# Side-chain requirements for a nanobody against an Aeromonas zinc-binding domain

The site on this primase-helicase zinc-binding domain-containing protein from Aeromonas posed a problem of mixed chemistry. Its helices presented hydrophobic side chains beside charged ones, next to a cysteine-bearing loop, so a binder had to cover nonpolar surface while accommodating the polar groups around it.

Target sequence: MTMAIKGGASPRFVSDVAAAACGHWPELLAAVGIDTPSRGKHGPCPACGGKDRFRLDDKGGRGTWICSQCGNGDGLDLVCRVFSTPPKEAAELIAPLVGLPAGGLDPIERERIQRQQQARAEQ

Starting nanobody (VHH): DVQLVESGGGLVQPGGSLRLSCAASESISSFKLMAWYRQGPGEQRELVAVIYSSGIIVYADSVKGRFTISRDNAKNMVYLLMSNLRPEDTAVYYCNRTNRGPWGQGTQVTVSS

A model of the two together, with the target as the first chain:
């Protein structure tokens, strides 16, 4: 498949950021000012403010969480909720913290990084 | 709790410029980030710009190239320079660390011919 649209492919940008963030979510959330309880423990929800309804599980390094009121998601979902942003803008907040350029990678760089991240995710 | 006071809003014509200010009651150098949000009539509050303590800056797509966030740690101030304003930029603007309270009263920006 030839690339038909020049510039960043927005759907791929979000997945590129999620891949680069894998394994780093506790420190990434802290870096954007999102306080979470210690992994596996209940505590205040950073999204809704509920006192004891939130737990960060970080399954597979994806930053997974659950809140009895807010539901669940991965690390980017939490950023979306805390900052009230769509996924692309949440990814733009995280991208510079994981060494990705704002707005995404060109296709050559994306392929290189995806091979690297796929090797790490085999763990 | 941190108290936040926004100012600098007003009525401007399309294409005009404004500089918003946010005064914080505590040292902003201790915060991980500061951000500007806005809320238009009948809309939910949305993120406009973020400045990290490291100096990294992120903008919403709708304002890239037109707005500039900055801060002055010595004065405990965060700024939003808005240029080439459009009617869709009409909103109450707020500063905060996250999209969860406490919030200031905000400052109204109205872009109208």
């Amino acid at each position: 498949m030839t690339m038909a649209i020049k510039g960043g492919a927005s759907p791929r940008f979000v997945s590129d950021v999620a891949a680069a963030a894998c394994g780093h979510w506790p420190e990434l959330l802290a870096a954007v000012g999102i306080d979470t309880p210690s992994r596996g423990k209940h505590g205040p929800c950073p999204a809704c403010g509920g006192k004891d309804r939130f737990r960060l599980d970080d399954k597979g390094g994806r930053g997974t969480w659950i809140c009895s009121q807010c539901g669940n998601g991965d690390g980017l979902d939490l950023v979306c909720r805390v900052f009230s942003t769509p996924p692309k803008e949440a990814a733009e907040l995280i991208a510079p913290l994981v060494g990705l350029p704002a707005g995404g990678l060109d296709p050559i760089e994306r392929e290189r990084i995806q091979r690297q991240q796929q090797a790490r995710a085999e763990q | 709790d941190v108290q936040l006071v926004e100012s600098g809003g007003g009525l401007v014509q399309p294409g005009g410029s404004l500089r918003l200010s946010c005064a914080a009651s505590e040292s902003i150098s201790s915060f991980k980030l500061m951000a500007w949000y806005r809320q238009g009539p009948g809309e939910q509050r949305e993120l406009v710009a973020v400045i990290y303590s490291s100096g990294i800056i992120v903008y919403a797509d709708s304002v890239k190239g037109r707005f500039t966030i900055s801060r002055d740690n010595a004065k405990n101030m965060v700024y939003l320079l808005m240029s080439n304003l459009r009617p869709e930029d009409t909103a109450v603007y707020y500063c905060n660390r996250t999209n969860r309270g406490p919030w200031g009263q905000g400052t109204q920006v109205t872009v109208s011919s």

All structures and outcomes were computed predictions of the interface, not measurements. Residues are numbered sequentially along each chain, not by an antibody convention. Each candidate carried one replacement in the binder and was compared with the parent sequence, the best design at that point.

## 1. L33->S

The first candidate, L33->S in CDR1, was predicted to enhance binding. Leucine had packed against target V32, whereas serine hydrogen-bonded to that residue's backbone. A small polar group may have suited this spot better, although binder D61 lost its backbone hydrogen bond to target E89. The replacement was carried forward.

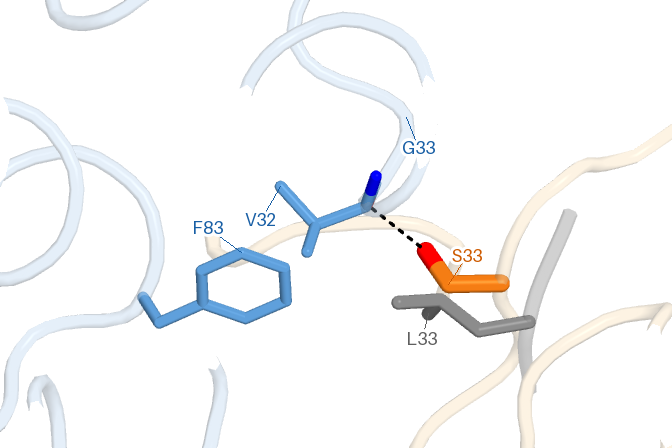
L33->S beside target V32, G33 and F83, with the old side chain in gray, the new one in orange and target residues in blue. Each close-up shows one of several predicted models, with close polar atoms joined by dashes; some don't hold up in repeat predictions, and the text doesn't count them.

## 2. V58->M

With V58->M in CDR2, predicted affinity fell far below that of the parent sequence. Valine had rested against target E92 and L93, but methionine gave no reliable placement of the binder. Since both are nonpolar, the longer side chain may have fitted poorly.

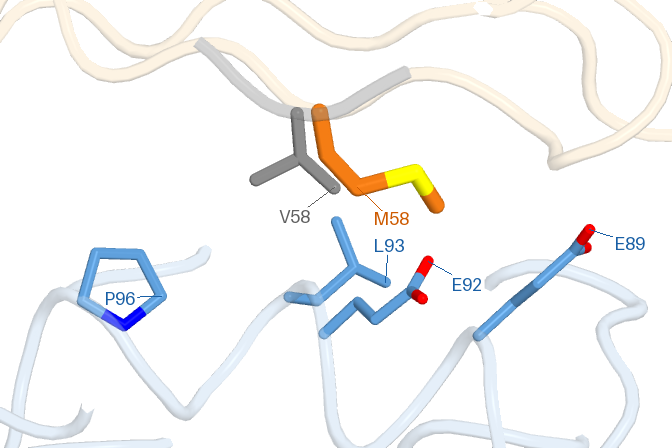
V58->M with target E89, E92, L93 and P96.

## 3. Y59->I

The Y59->I variant, also in CDR2, bound the target better in the model. Both residues only grazed target E92, but elsewhere binder Y37 gained a hydrogen bond to the backbone of target F83, and binder T98 packed against the same residue. The benefit was therefore probably indirect. This candidate became the parent sequence.

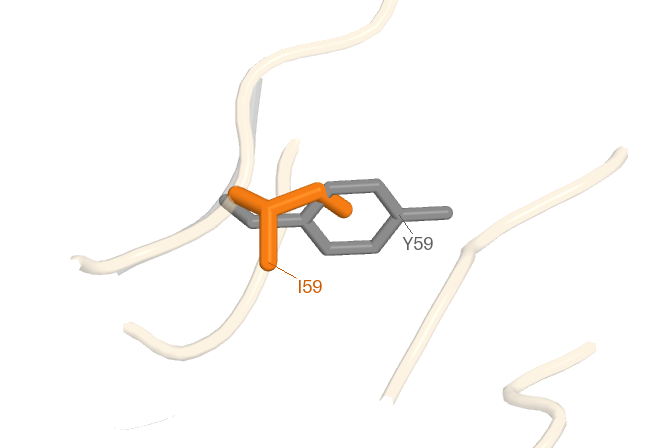
Y59->I, with no target residue near enough to be drawn.

## 4. N99->F

The N99->F variant's predicted affinity decreased sharply. In CDR3, asparagine had packed on target F83 and S84, hydrogen-bonded to S84 and made a backbone-to-backbone hydrogen bond with target V82. Phenylalanine left the complex without a dependable pose, plausibly because its bulky ring could not take over this polar role.

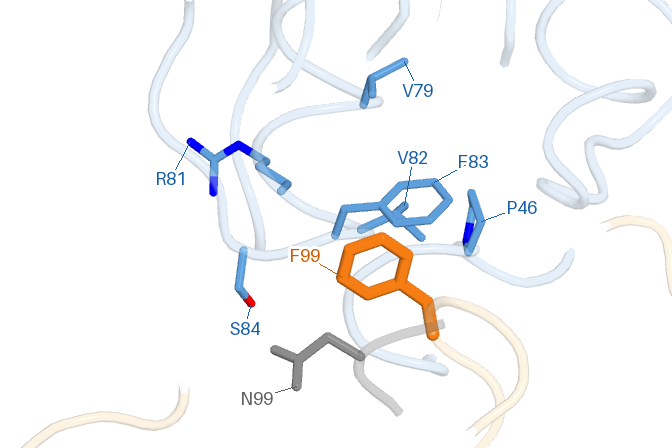
N99->F laid onto the parent's pose, with target P46, V82, F83 and S84.

## 5. V58->N

V58->N appeared to impair modelled binding severely. No convincing arrangement replaced the one in which valine packed on target E92 and L93. Asparagine is compact but polar, so this result and that for methionine suggested that both shape and nonpolar character mattered here.

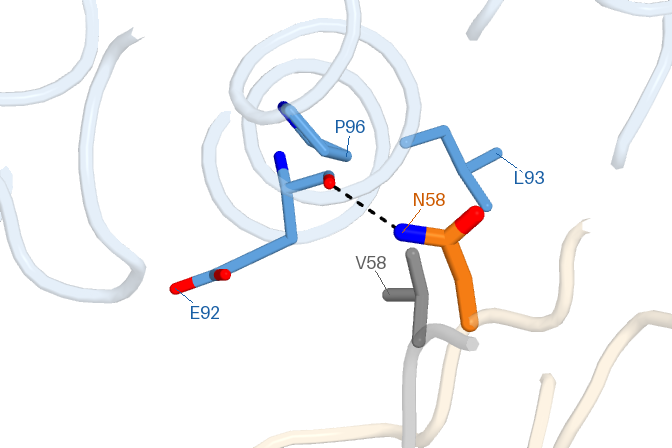
V58->N with target E92, L93 and P96.

## 6. Y52->R

By the model's reckoning, the Y52->R variant was a far weaker binder than the parent sequence. This CDR2 tyrosine had packed on target V32 and L97 and hydrogen-bonded to the backbone of target L93. With arginine the binder could not be placed confidently, perhaps because a charge was costly among these aliphatic side chains.

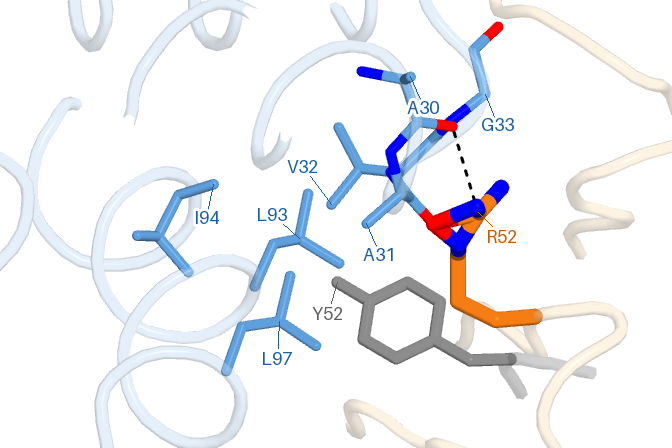
Y52->R with target V32, L93, I94 and L97.

## 7. I59->T

The next candidate, I59->T, left predicted binding essentially unaffected. Threonine, like isoleucine, made only marginal contact with target E92. Both branch at the beta carbon and are smaller than the original tyrosine, so size or shape may have mattered more than polarity. Isoleucine stayed in the parent sequence.

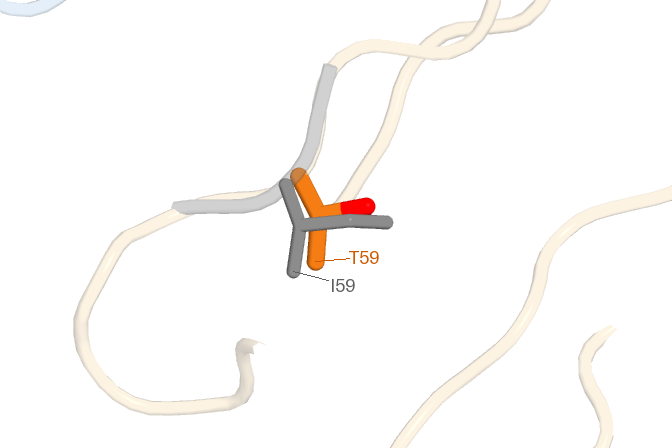
I59->T, with no target residue within drawing range.

## 8. Y52->I

For Y52->I, predicted affinity improved over the parent sequence. Isoleucine packed on target V32 and L93, giving up tyrosine's contact with target L97 and its hydrogen bond to the L93 backbone. Binder S33 and V50 now packed on target F83, and binder I56 reached L97. Meanwhile, binder S33 lost its hydrogen bond to V32, and binder L47 its contact with L93.

A smaller aliphatic residue may have let its neighbours settle against the hydrophobic surface, outweighing the lost hydrogen bonds. The replacement was carried forward.

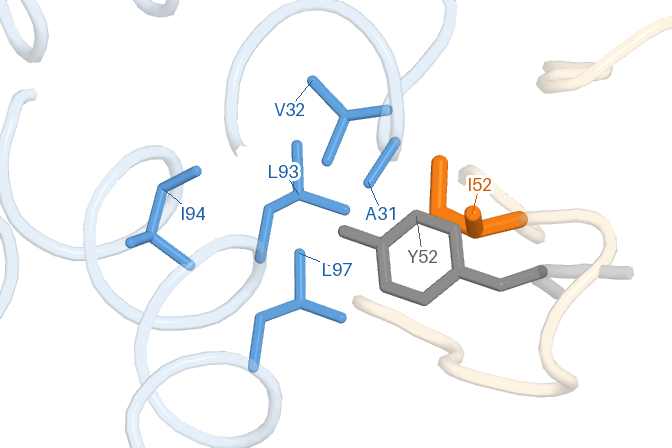
Y52->I with target A31, V32, L93 and L97.

## 9. I56->L

The I56->L variant, in CDR2, bound much worse in the model. Isoleucine had packed on target L93, P96 and L97, and leucine kept L93 and P96 but not L97. As the residues are isomers, the difference presumably arose from branching, though the contacts alone did not account for so large an effect.

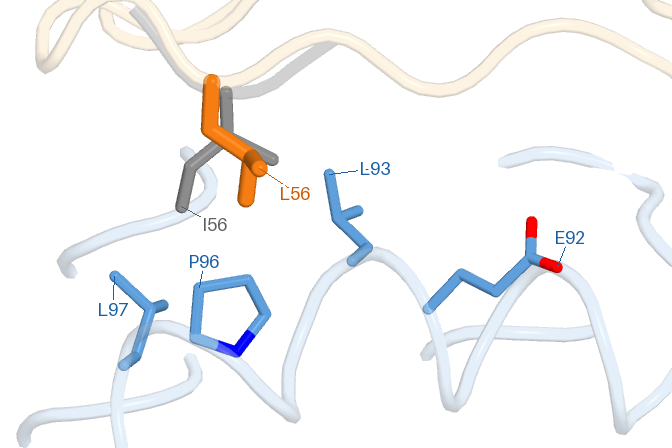
I56->L with target E92, L93, P96 and L97.

## 10. I52->E

The I52->E variant's computed affinity dropped steeply. Isoleucine had lain against target V32 and L93, while glutamate yielded no trustworthy pose. Together with the arginine result, this suggested that the hydrophobic patch disfavored a charge of either sign.

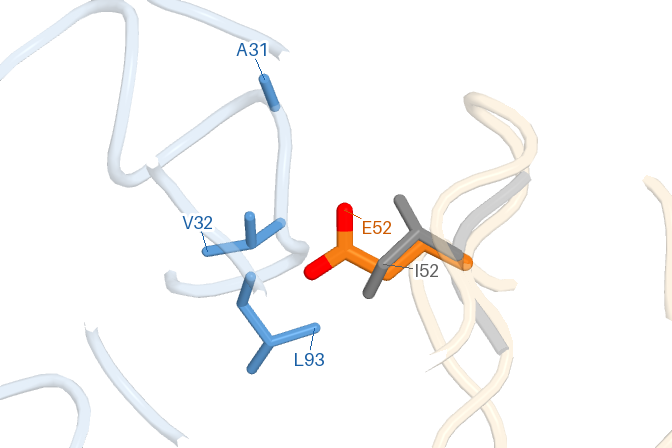
I52->E laid onto the parent's pose, with target A31, V32 and L93.

## 11. S33->I

S33->I appeared to weaken predicted binding greatly. Serine had by now packed on target F83, and isoleucine left the binder's placement uncertain. Serine had also outperformed leucine in the starting design, so the position probably had little room for a large aliphatic group.

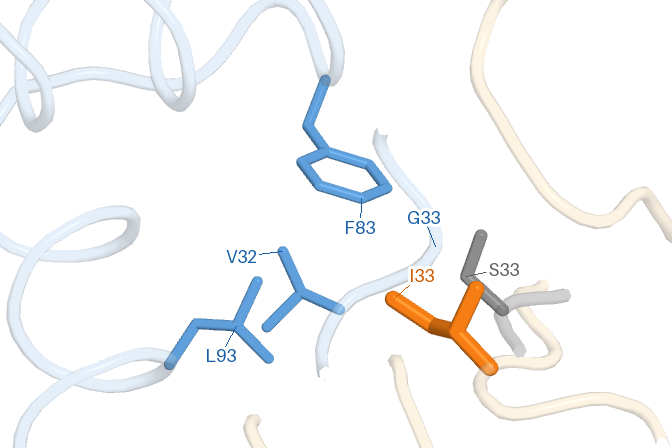
S33->I with target V32, G33, F83 and L93.

## 12. T98->N

In the model's estimate, the T98->N variant in CDR3 was a much weaker binder than the parent sequence. Asparagine kept threonine's packing on target V82 and F83 and added a hydrogen bond to the backbone of target G33. However, binder N99 lost its backbone hydrogen bond with V82, and binder R100 its packing on target G49. The new bond may have come at the price of displacing the rest of the loop.

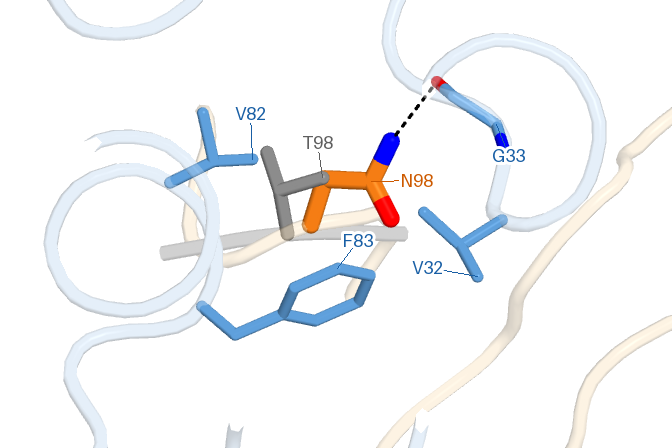
T98->N with target V32, G33, V82 and F83.

## 13. T98->Q

When T98->Q was examined, predicted binding was about unchanged. Glutamine also packed on target V82 and F83 and bonded to the target G33 backbone, but without the neighbouring losses seen with asparagine. Its extra methylene may have provided the reach to leave CDR3 undisturbed. The parent sequence kept threonine.

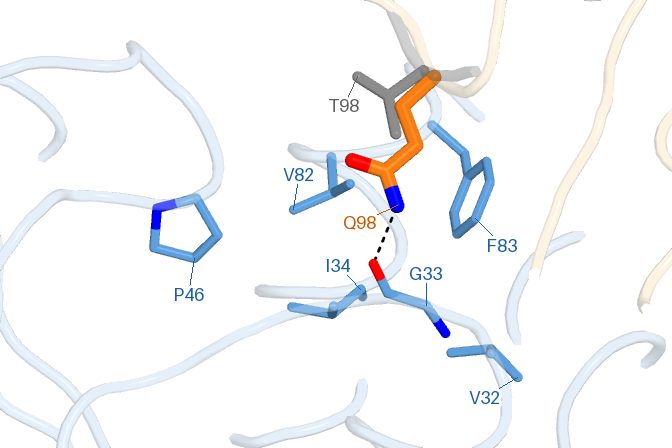
T98->Q with target G33, P46, V82 and F83.

## 14. T98->I

With T98->I, expected affinity was greatly diminished relative to the parent sequence. Threonine had packed on target V82 and F83, yet the more hydrophobic isoleucine produced no credible pose. The position seemed to need a polar group with suitable geometry, as threonine and glutamine offered and asparagine apparently did not.

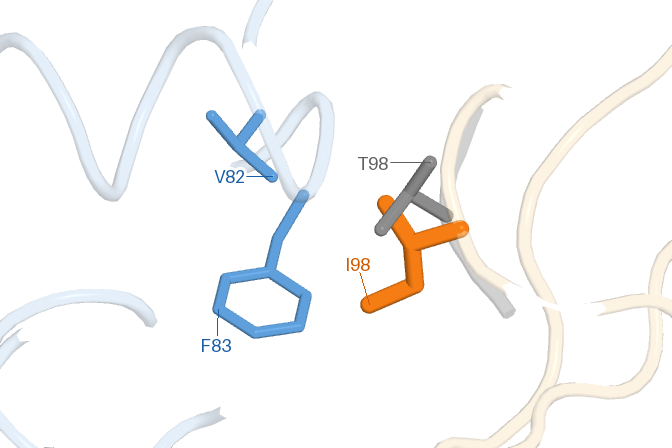
T98->I with target V82 and F83.

## 15. V58->D

The V58->D variant bound far worse in the prediction. Valine had packed on target E89, E92 and L93, and with aspartate the complex had no well-defined pose. A carboxylate would probably have been repelled by the glutamates and covered the leucine poorly, consistent with a preference for a compact nonpolar residue.

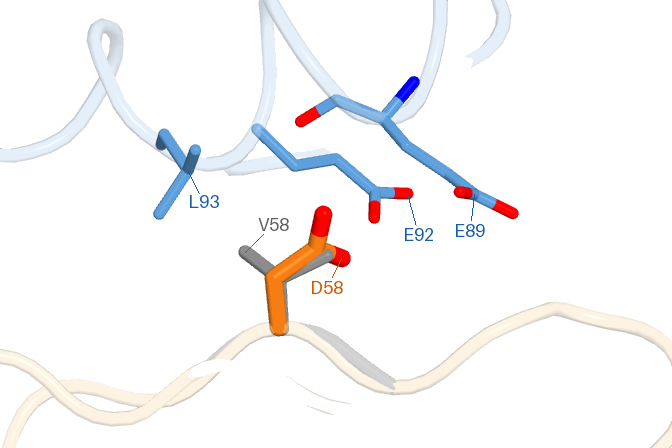
V58->D laid onto the parent's pose, with target E89, E92 and L93.

## 16. I56->N

The I56->N variant's predicted affinity was roughly maintained. Of isoleucine's contacts with target L93, P96 and L97, asparagine kept only P96, but binder I52 now packed on L97. This compensation, not seen with leucine, suggested that covering L97 mattered more than which residue covered it. The replacement was not adopted.

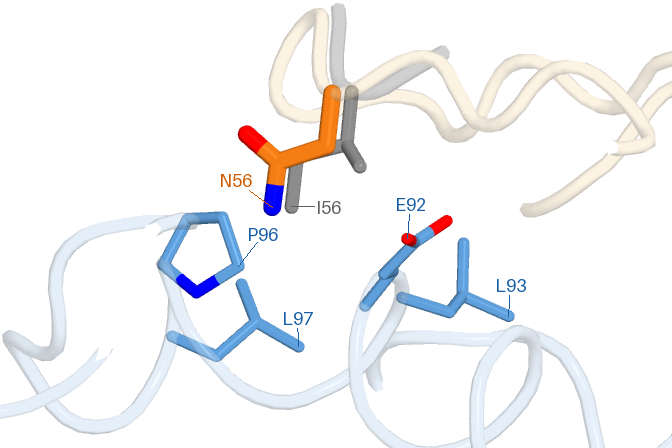
I56->N with target E92, L93, P96 and L97.

## 17. R100->F

R100->F in CDR3 appeared to impair binding in the model. Phenylalanine preserved arginine's packing on target C48 and G49 but lost the hydrogen bond to the backbone of target C45. The cysteine-bearing loop therefore seemed to favor a partner that could hydrogen-bond as well as pack.

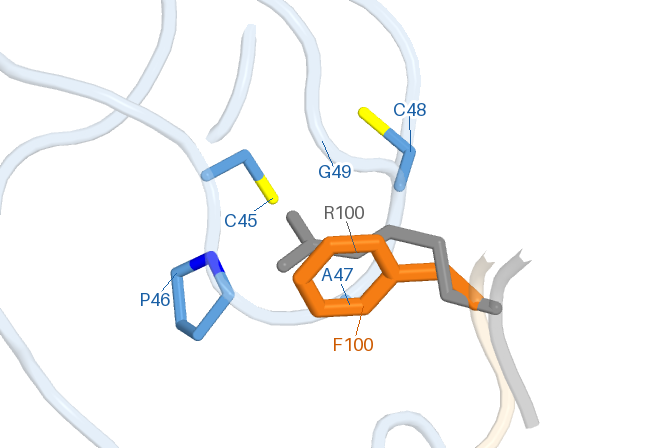
R100->F with target C45, P46, C48 and G49.

## 18. V50->Y

By the model's account, the V50->Y variant in CDR2 was a far weaker binder than the parent sequence. Valine had packed on target F83 and L93, whereas tyrosine kept L93, lost F83 and hydrogen-bonded to the backbone of target E89. Binder L47, T98 and R100 also lost their packing on target T85, F83 and G49, respectively. The large ring may have pushed the surfaces apart.

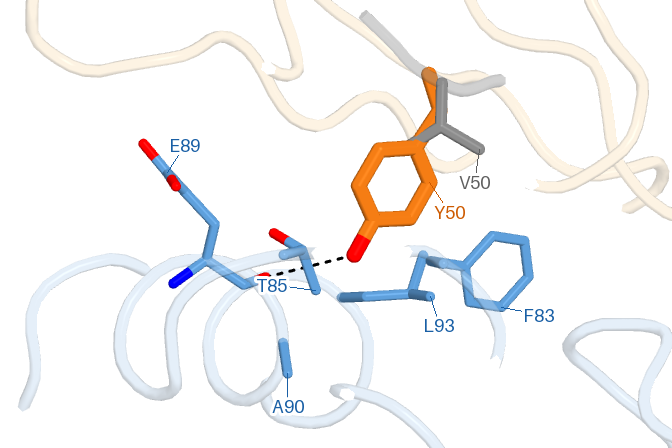
V50->Y with target F83, T85, E89 and L93.

## The resulting design and what the target favors

The best design overall was candidate 8, carrying L33->S + Y59->I + Y52->I. It was predicted to bind far better than the starting nanobody, although its modelled interface was only moderately certain.

Final sequence: DVQLVESGGGLVQPGGSLRLSCAASESISSFKSMAWYRQGPGEQRELVAVIISSGIIVIADSVKGRFTISRDNAKNMVYLLMSNLRPEDTAVYYCNRTNRGPWGQGTQVTVSS

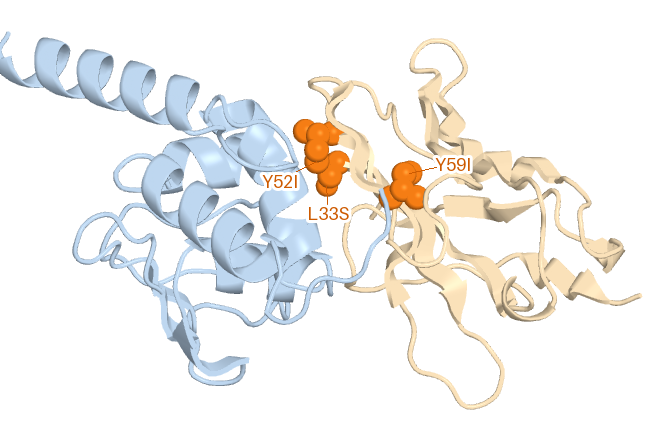
The whole final complex, with the target in pale blue, the binder in pale orange and the side chains that differ from the start as orange spheres.

The predictions favored compact side chains over the hydrophobic surface formed by target V32, F83, L93, P96 and L97. In the binder, this meant valine at 50 and 58, isoleucine at 52 and a small residue, serine, at 33. Position 56 accepted isoleucine or asparagine, with L97 covered in both cases, but not leucine. Position 59, at the margin, did best with isoleucine or threonine.

Around this core, the predictions favored polar CDR3 residues: threonine or glutamine at 98 against target V82 and F83, asparagine at 99 for target S84, and arginine at 100 for the target C45 backbone. The framework contributed through binder Y37 at the target F83 backbone, binder L47 on target T85, and salt bridges from binder D61 to target K88 and binder K64 to target E92. These framework positions were not varied, and D61 and K64 also lay near like charges.

The predictions disfavored charge at binder positions 52 and 58, added bulk at 33, 50 and 58, and hydrophobic replacements at 98 to 100. They also argued against gaining a hydrogen bond at the expense of surrounding contacts, as with asparagine at 98 and tyrosine at 50.